Biochemist: The target is a DUF982 domain-containing protein, or possibly one domain of it, and the binder is a 63-residue minibinder.

The target sequence is: MMKRDPFDPKDLILESYRIEGITEGECRSIFLDWALSLPDSEDTQGAVAKLLGLYAAENPDHPMTKVLSEAQQAAARPKRRGGWRSRPRDLQ

The starting binder is: SRAEIARILAELSRRIARELGTSVGTAERRVREFAGREARRVGASWADSFYFLAGMLFEILDQ

In silico complex, binder last:
């Protein structure tokens, strides 16, 4: 029986590691749902670090581990890039 | 600017709605809440947090 972690509501990240043949695209969708579902009491960057601590060593090549690592790196540099404000061009 | 934010939010909301199978209105609400939570955590303006998070979310969506 699985126990819910407060930083993984609905066990979204846990379940992504249990789905055989899951794709990177599916993991990105699950990550989006997870991030948008975190309660106000949880620090998003802290939660990503905790999830990597739980899963990365045993799943180093899993696509969700890649997604979590990319999110951790992006979140660590919010204002140093400046370009975020000036470029929605890839969004068009 | 506010017009730029509205345009980015609308596009982001449509893509998230398509990806997660939710309404665009639900996706927009979730993004607004996400930006607000992060702004409070880091002590930044809502707009600055929104720009950062939109960039991260689009990176995740485009990969």
């Amino acid at each position: 029986m699985m126990k819910r972690d407060p930083f993984d509501p609905k066990d979204l990240i846990l379940e992504s590691y249990r789905i055989e043949g899951i794709t990177e695209g599916e993991c990105r969708s699950i990550f989006l749902d997870w991030a948008l579902s975190l309660p106000d009491s949880e620090d998003t960057q802290g939660a990503v670090a905790k999830l990597l601590g739980l899963y990365a060593a045993e799943n180093p090549d899993h696509p969700m581990t890649k997604v979590l690592s990319e999110a951790q790196q992006a979140a660590a540099r919010p204002k140093r890039r400046g370009g975020w404000r000036s470029r929605p061009r890839d969004l068009q | 600017s506010r017009a730029e934010i509205a345009r980015i939010l609308a596009e982001l909301s449509r893509r998230i709605a398509r990806e997660l199978g939710t309404s665009v209105g639900t996706a927009e609400r979730r993004v607004r809440e996400f930006a607000g939570r992060e702004a409070r955590r880091v002590g930044a303006s809502w707009a600055d947090s929104f720009y950062f998070l939109a960039g991260m979310l689009f990176e995740i969506l485009d990969q």

Where do they meet?

Structural biologist: The binder's three helices cover a target helix bearing Leu32, Asp33 and Leu36, the acidic loop after it, and a helical patch around Ala74. All structures and binding effects here are inferred by computation, not observed.

Biochemist: What does Arg30Trp + Arg37Tyr do?

Structural biologist: It is predicted to impair binding. In the binder's second helix, Arg30 forms a salt bridge with target Asp33, and Arg37 hydrogen-bonds to the target backbone. Aromatic rings may substitute poorly, but the mutant cannot be placed reliably.

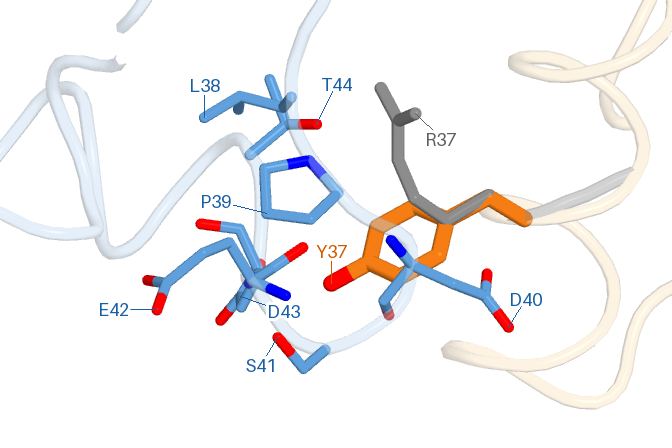
Arg37Tyr is overlaid on the earlier pose near target Leu38 and Asp40, with the old side chain gray, the new orange and target residues blue. The close-ups each come from a single predicted structure, whose polar contacts are dashed; only those that persist from model to model count as bonds in the text.

Biochemist: And Val31Trp + Phe58Leu + Glu59Met?

Structural biologist: This ranks worse, so the starting design stays. Originally, Phe58 rests against target Leu91, while Val31 and Glu59 only graze the target. The mutant's pose is too uncertain to explain the loss.

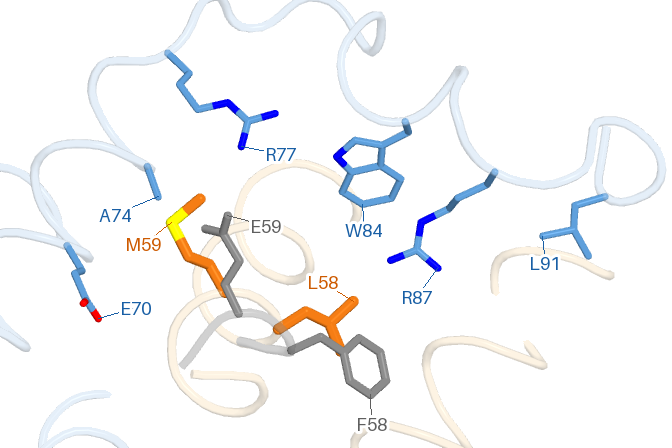
Glu59Met and Phe58Leu are shown with target Glu70, Ala74 and Leu91.

Biochemist: What about Arg41Ala + Tyr51Trp + Glu59His?

Structural biologist: Predicted affinity increases, making this the best design so far. Two marginal contacts on the third helix fill out: Trp51 packs against target Trp84, and His59 against target Glu70 and Ala74. Ala41 still touches target Asp43 but gives up arginine's salt bridge. Removing an acid near Glu70 may help, though no change is isolated.

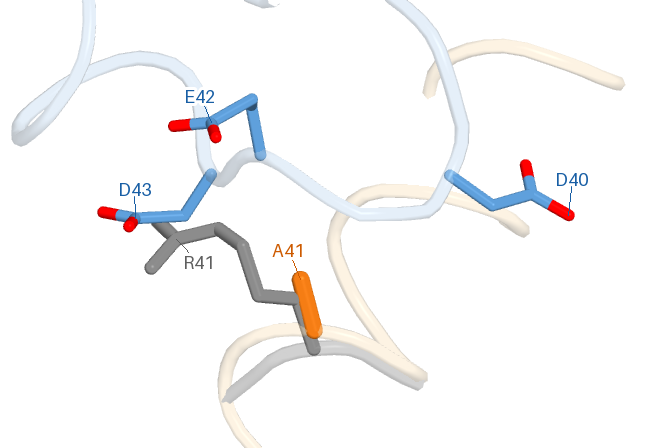
Arg41Ala appears by target Asp43, with the old binder overlaid on the new pose.

Biochemist: Building on that, how does Arg30Met + Glu38Gln fare?

Structural biologist: It ranks worse. Met30 keeps contact with target Leu36 but loses the bonds to Asp33 and Ser37. Gln38 replaces a charge repulsion with a hydrogen bond to target Asp43, yet holds Thr44 only by its backbone. The lost polar contacts may outweigh that relief.

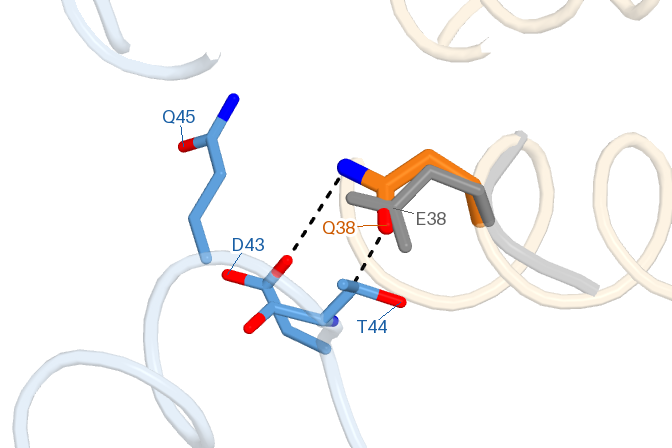
Glu38Gln is shown with target Asp43, Thr44 and Gln45.

Biochemist: What happens with His59Phe + Gln63Phe?

Structural biologist: Predicted affinity decreases. Phe59 retains target Glu70 but loses Ala74, and the binder's terminal residue lets go of target Arg28. These charged surroundings probably offer nonpolar rings little.

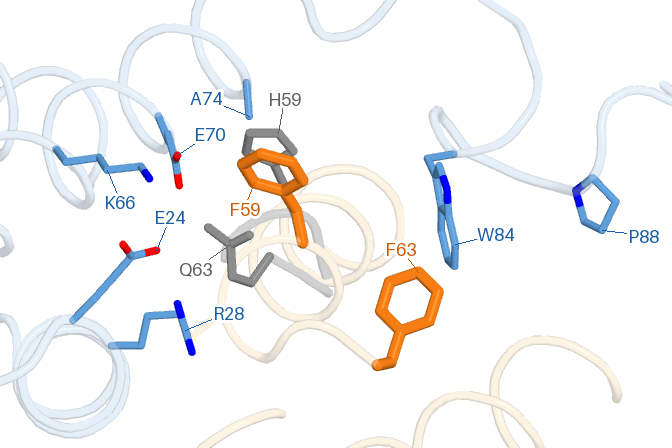
His59Phe and Gln63Phe appear with target Arg28, Glu70 and Ala74.

Biochemist: And Trp51Tyr + Gly55Asp?

Structural biologist: The ranking is about the same, so neither is kept. Tyr51 lacks tryptophan's steady contact with target Trp84, and Asp55 merely brushes target Lys79. That aromatic pairing seems dispensable.

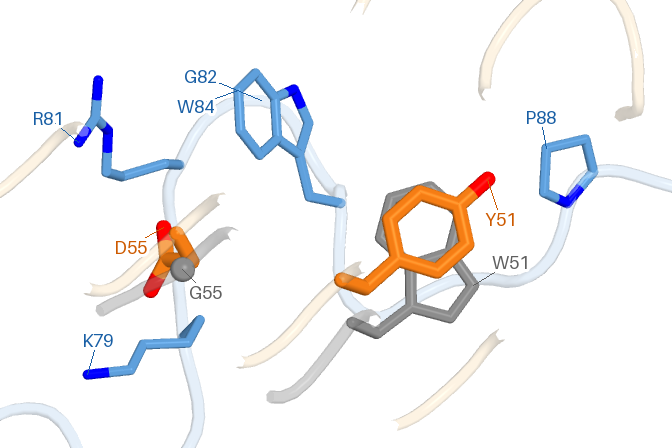
Trp51Tyr and Gly55Asp are shown with target Lys79 and Trp84.

Biochemist: What about Ile16Leu + Trp51Tyr?

Structural biologist: This is predicted to improve binding, and both changes carry forward. In the first helix, Ile16 packs against target Leu36, whereas Leu16 also reaches Leu32. Tyr51 again has no steady contact. Leucine's shape may suit this hydrophobic patch better, although it is not tested alone.

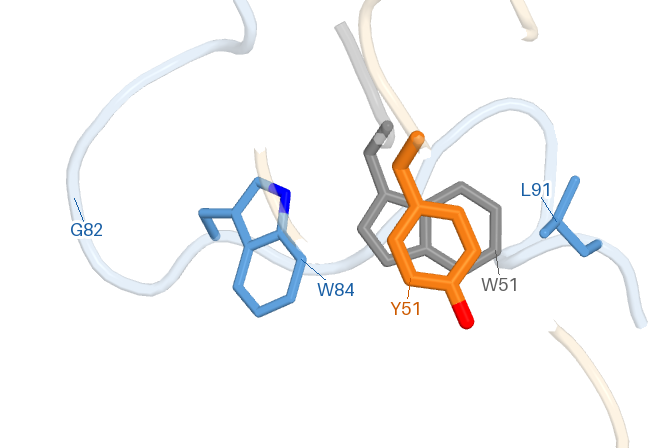
Trp51Tyr is shown with target Gly82, Trp84 and Leu91.

Biochemist: How does Phe34Arg + Leu57Phe compare?

Structural biologist: Predicted affinity increases greatly, and this becomes the best design so far. On the second helix, Phe34 lies against target Ala35, Leu36 and Thr44. Arg34 keeps Leu36 and hydrogen-bonds to the backbone of target Leu38 and Glu42, as phenylalanine's ring cannot. On the third helix, Leu57 hardly reaches target Leu32, while Phe57 covers Leu32, Ala35 and Leu36. Either change could contribute.

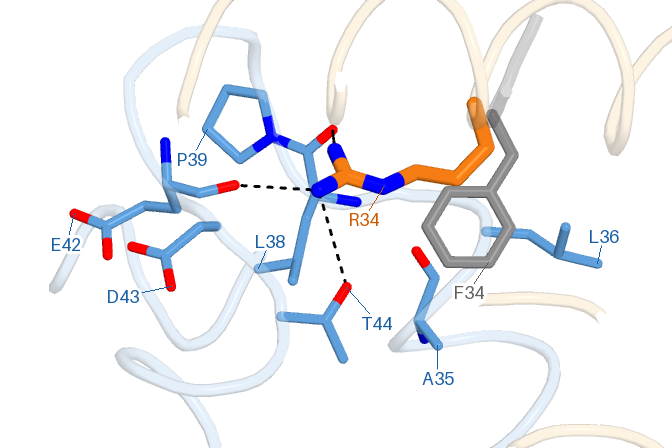
Phe34Arg appears with target Leu36, Leu38 and Glu42.

Biochemist: From there, what does Arg30Tyr + Tyr51Asp do?

Structural biologist: It ranks worse. Tyr30 retains only target Leu36. Tyr51, which now rests on target Trp84 and Arg85 in the best design so far, loses Trp84 on becoming aspartate. Binder Arg34 also loses both hydrogen bonds to the loop backbone, so the cost may be partly indirect.

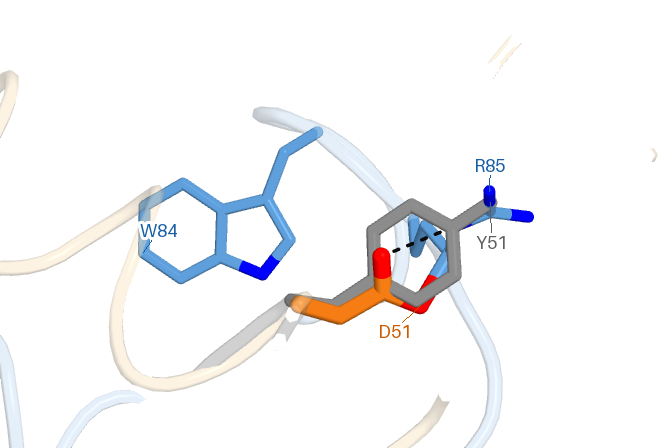
Tyr51Asp is shown with target Trp84 and Arg85.

Biochemist: And Arg30Lys + Arg37Lys?

Structural biologist: Predicted affinity is essentially unchanged, and the arginines stay. Lys30 still touches target Leu36, and Lys37 target Asp40, but the arginines' hydrogen bonds and the bridge to target Asp33 disappear. Long, positive side chains may suffice beside this acidic surface.

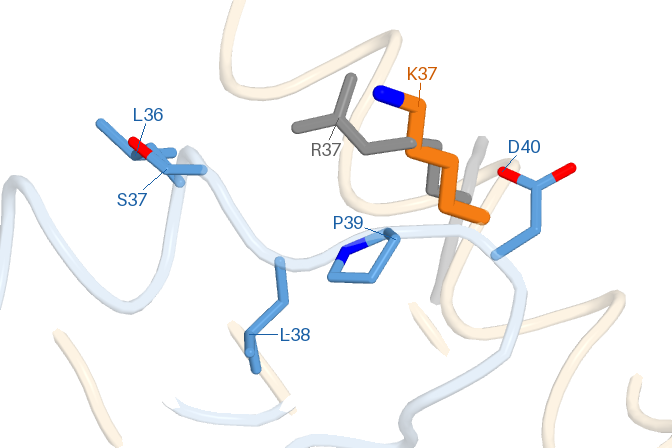
Arg37Lys appears with target Leu38, Pro39 and Asp40.

Biochemist: What about Arg7Gln + Leu61Phe?

Structural biologist: Predicted affinity decreases. Binder position 7 has no steady contact either way. Phe61 meets target Leu32 as leucine does, but neighboring binder Ile60 loses its hold on Leu32. The larger ring may disturb local packing.

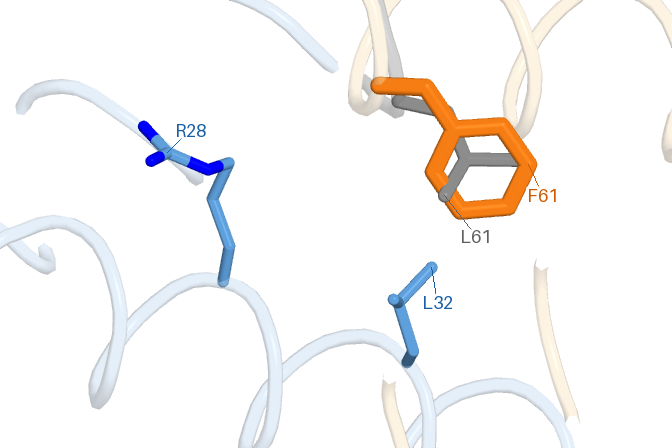
Leu61Phe is shown with target Arg28 and Leu32.

Biochemist: How does Arg34Pro + Arg40Lys fare?

Structural biologist: It ranks far worse. Proline cannot donate Arg34's hydrogen bonds and may distort the second helix. Lysine could in principle preserve Arg40's salt bridge to target Asp40, but there is no dependable pose to check either idea.

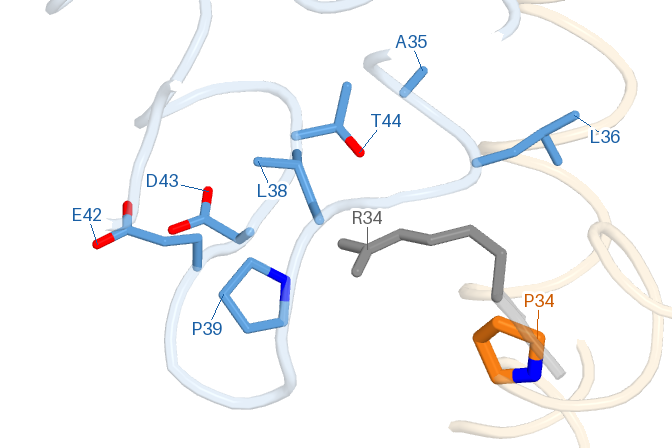
Arg34Pro is overlaid on the earlier pose near target Leu38 and Glu42.

Biochemist: And Glu19Asp + Arg34Met + Ala41Asn?

Structural biologist: Predicted affinity decreases sharply, and the binder shifts. Met34 packs much as phenylalanine does, without bonding to the loop. The shorter Asp19 keeps target Ser29 but loses Leu32, while Asn41 gains hydrogen bonds to the backbone of target Asp40 and Glu42. Losing the anchor at binder position 34 is a plausible cause, though not an isolated one.

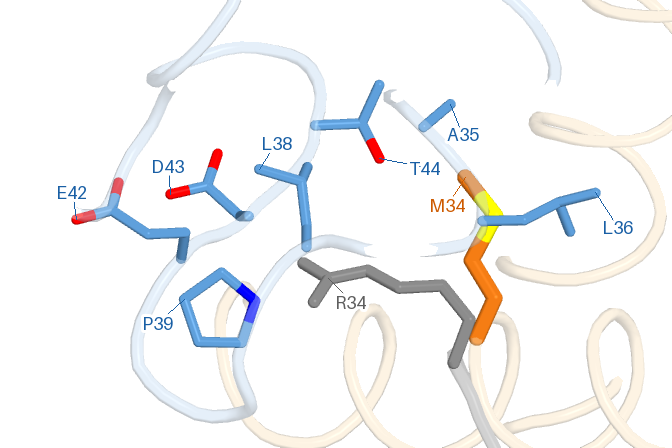
Arg34Met appears with target Ala35, Leu36 and Thr44.

Biochemist: What happens with Arg7Val + Arg30Tyr + Arg34Gln?

Structural biologist: It ranks about level and is not kept. Val7 makes no steady contact, and Tyr30 again loses arginine's polar bonds, so those appear nonessential. Gln34 loses target Glu42 but still hydrogen-bonds to the Leu38 backbone. That suggests donating this bond matters more than carrying a charge.

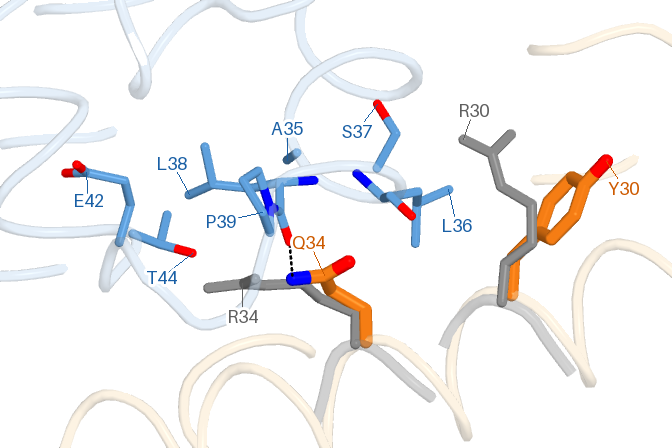
Arg34Gln and Arg30Tyr are shown with target Leu36, Ser37 and Leu38.

Biochemist: What about Arg37Leu + His59Asn?

Structural biologist: The pair is predicted to impair binding. Leu37 touches target Asp40 without arginine's backbone bonds, Asn59 loses target Glu70, and binder Arg40 loses its salt bridge. Since Lys37 also lacks those backbone bonds and is tolerated, the lost charge or histidine is the likelier cause.

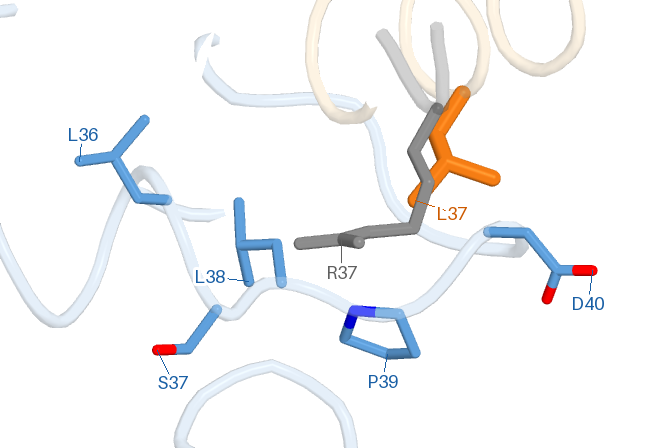
Arg37Leu appears with target Leu36, Leu38 and Asp40.

Biochemist: And Glu19Ala + Gly36Ser + Ala41His?

Structural biologist: This mutant ranks worse. Ala19 keeps only a backbone hydrogen bond to target Ser29, and binder position 36 remains without a steady partner. His41 spreads along the target loop from Asp40 to Asp43, but binder Arg34 loses its hydrogen bonds there. A larger residue at 41 may compete for that loop.

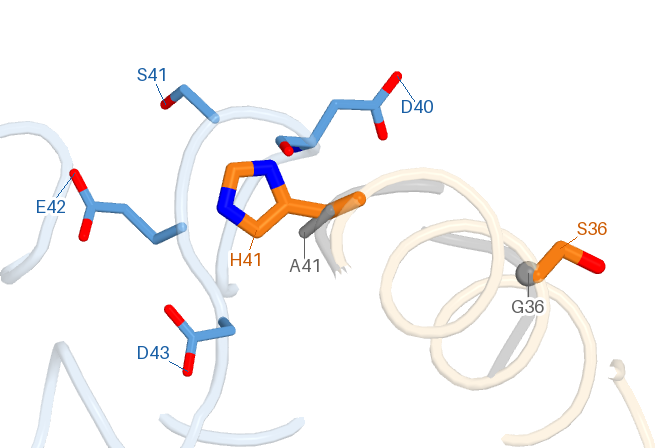
Ala41His and Gly36Ser are shown with target Asp40 through Asp43.

Biochemist: What does Arg7Lys + Met56Asp do?

Structural biologist: Predicted affinity decreases. Binder position 7 again has no steady contact. Met56 nestles among target Phe31, Thr44, Ala71, Ala74 and Ala75, whereas Asp56 only skims the surface. A short, charged side chain probably suits this largely nonpolar pocket poorly.

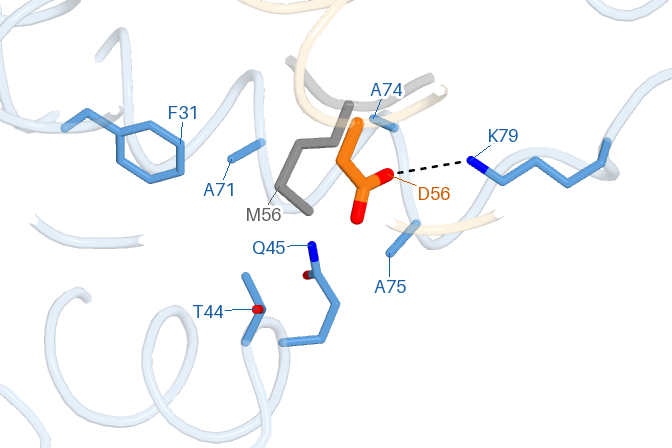
Met56Asp appears with target Phe31, Ala71, Ala74 and Ala75.

Biochemist: How does Arg34Leu + Leu61Tyr compare?

Structural biologist: It is predicted to impair binding severely. Leucine's side chain cannot make Arg34's hydrogen bonds, and tyrosine adds bulk where Leu61 meets target Leu32. Both fit earlier patterns, but the mutant has no trustworthy pose to confirm them.

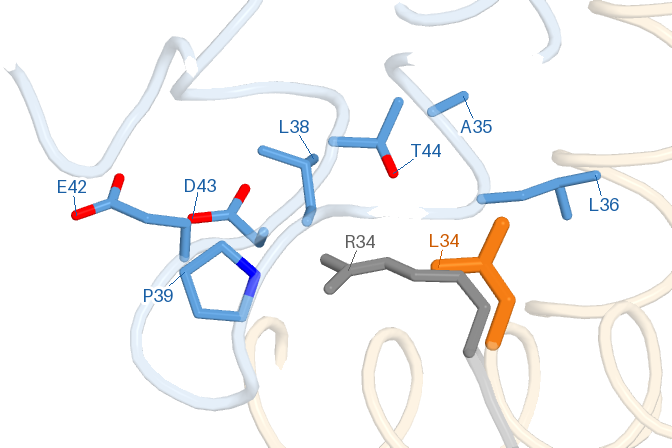
Arg34Leu is shown with target Leu36, Leu38 and Glu42.

Biochemist: And Ala10Pro + Phe57Leu?

Structural biologist: The ranking barely moves, so neither is kept. Binder position 10 has no steady contact before or after. Leu57 only grazes target Leu32, Ala35 and Leu36, while binder Leu20 picks up Leu32. This hints that Phe34Arg supplies more of the earlier joint gain, though the proline complicates the comparison.

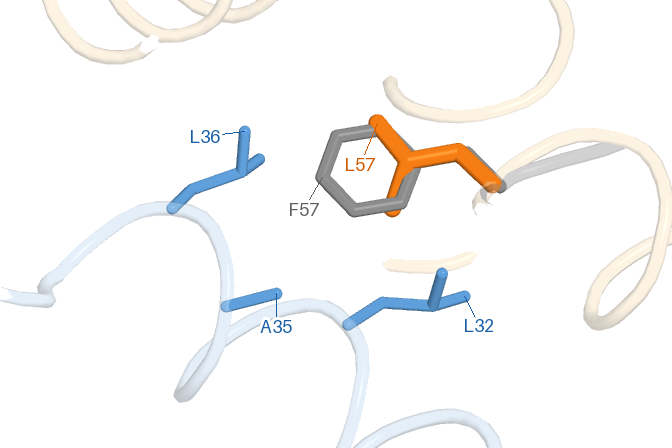
Phe57Leu appears with target Leu32, Ala35 and Leu36.

Biochemist: Which design is best overall?

Structural biologist: The one carrying Ile16Leu + Phe34Arg + Arg41Ala + Leu57Phe + Glu59His, with position 51 back to tyrosine. It ranks far better than the start, and its interface is predicted with confidence.

Its sequence is: SRAEIARILAELSRRLARELGTSVGTAERRVRERAGREARAVGASWADSFYFLAGMFFHILDQ

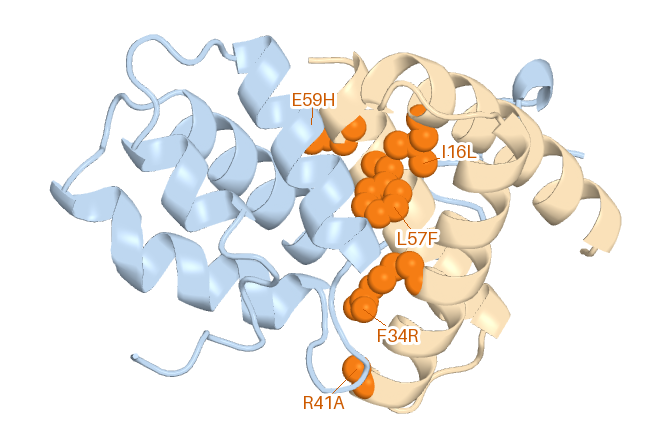
The whole complex shows the target in pale blue and the binder in pale orange, with side chains that differ from the start as orange spheres.

Biochemist: So what does this target want from a binder?

Structural biologist: The predictions favor hydrophobic packing on the target helices, combined with hydrogen bonds to the acidic loop. The clearest preference is at binder position 34, for a long donor, arginine or glutamine, that reaches the target's Leu38 backbone. Nearby, they favor positive side chains at binder positions 37 and 40, Glu38 against target Thr44, and a small residue at binder position 41.

For packing, they favor binder Leu16 and Leu61 against target Leu32, Met56 in the pocket by target Phe31, and Ile60 alongside. Binder Glu19 and His59 add hydrogen bonds to target Ser29 and Glu70, respectively. Binder positions 30, 51 and 57 allow some variety.

They disfavor nonpolar residues or proline at binder position 34, aspartate at 51 or 56, and aromatic rings at 61. Because every mutant combines changes, each of these preferences remains an inference.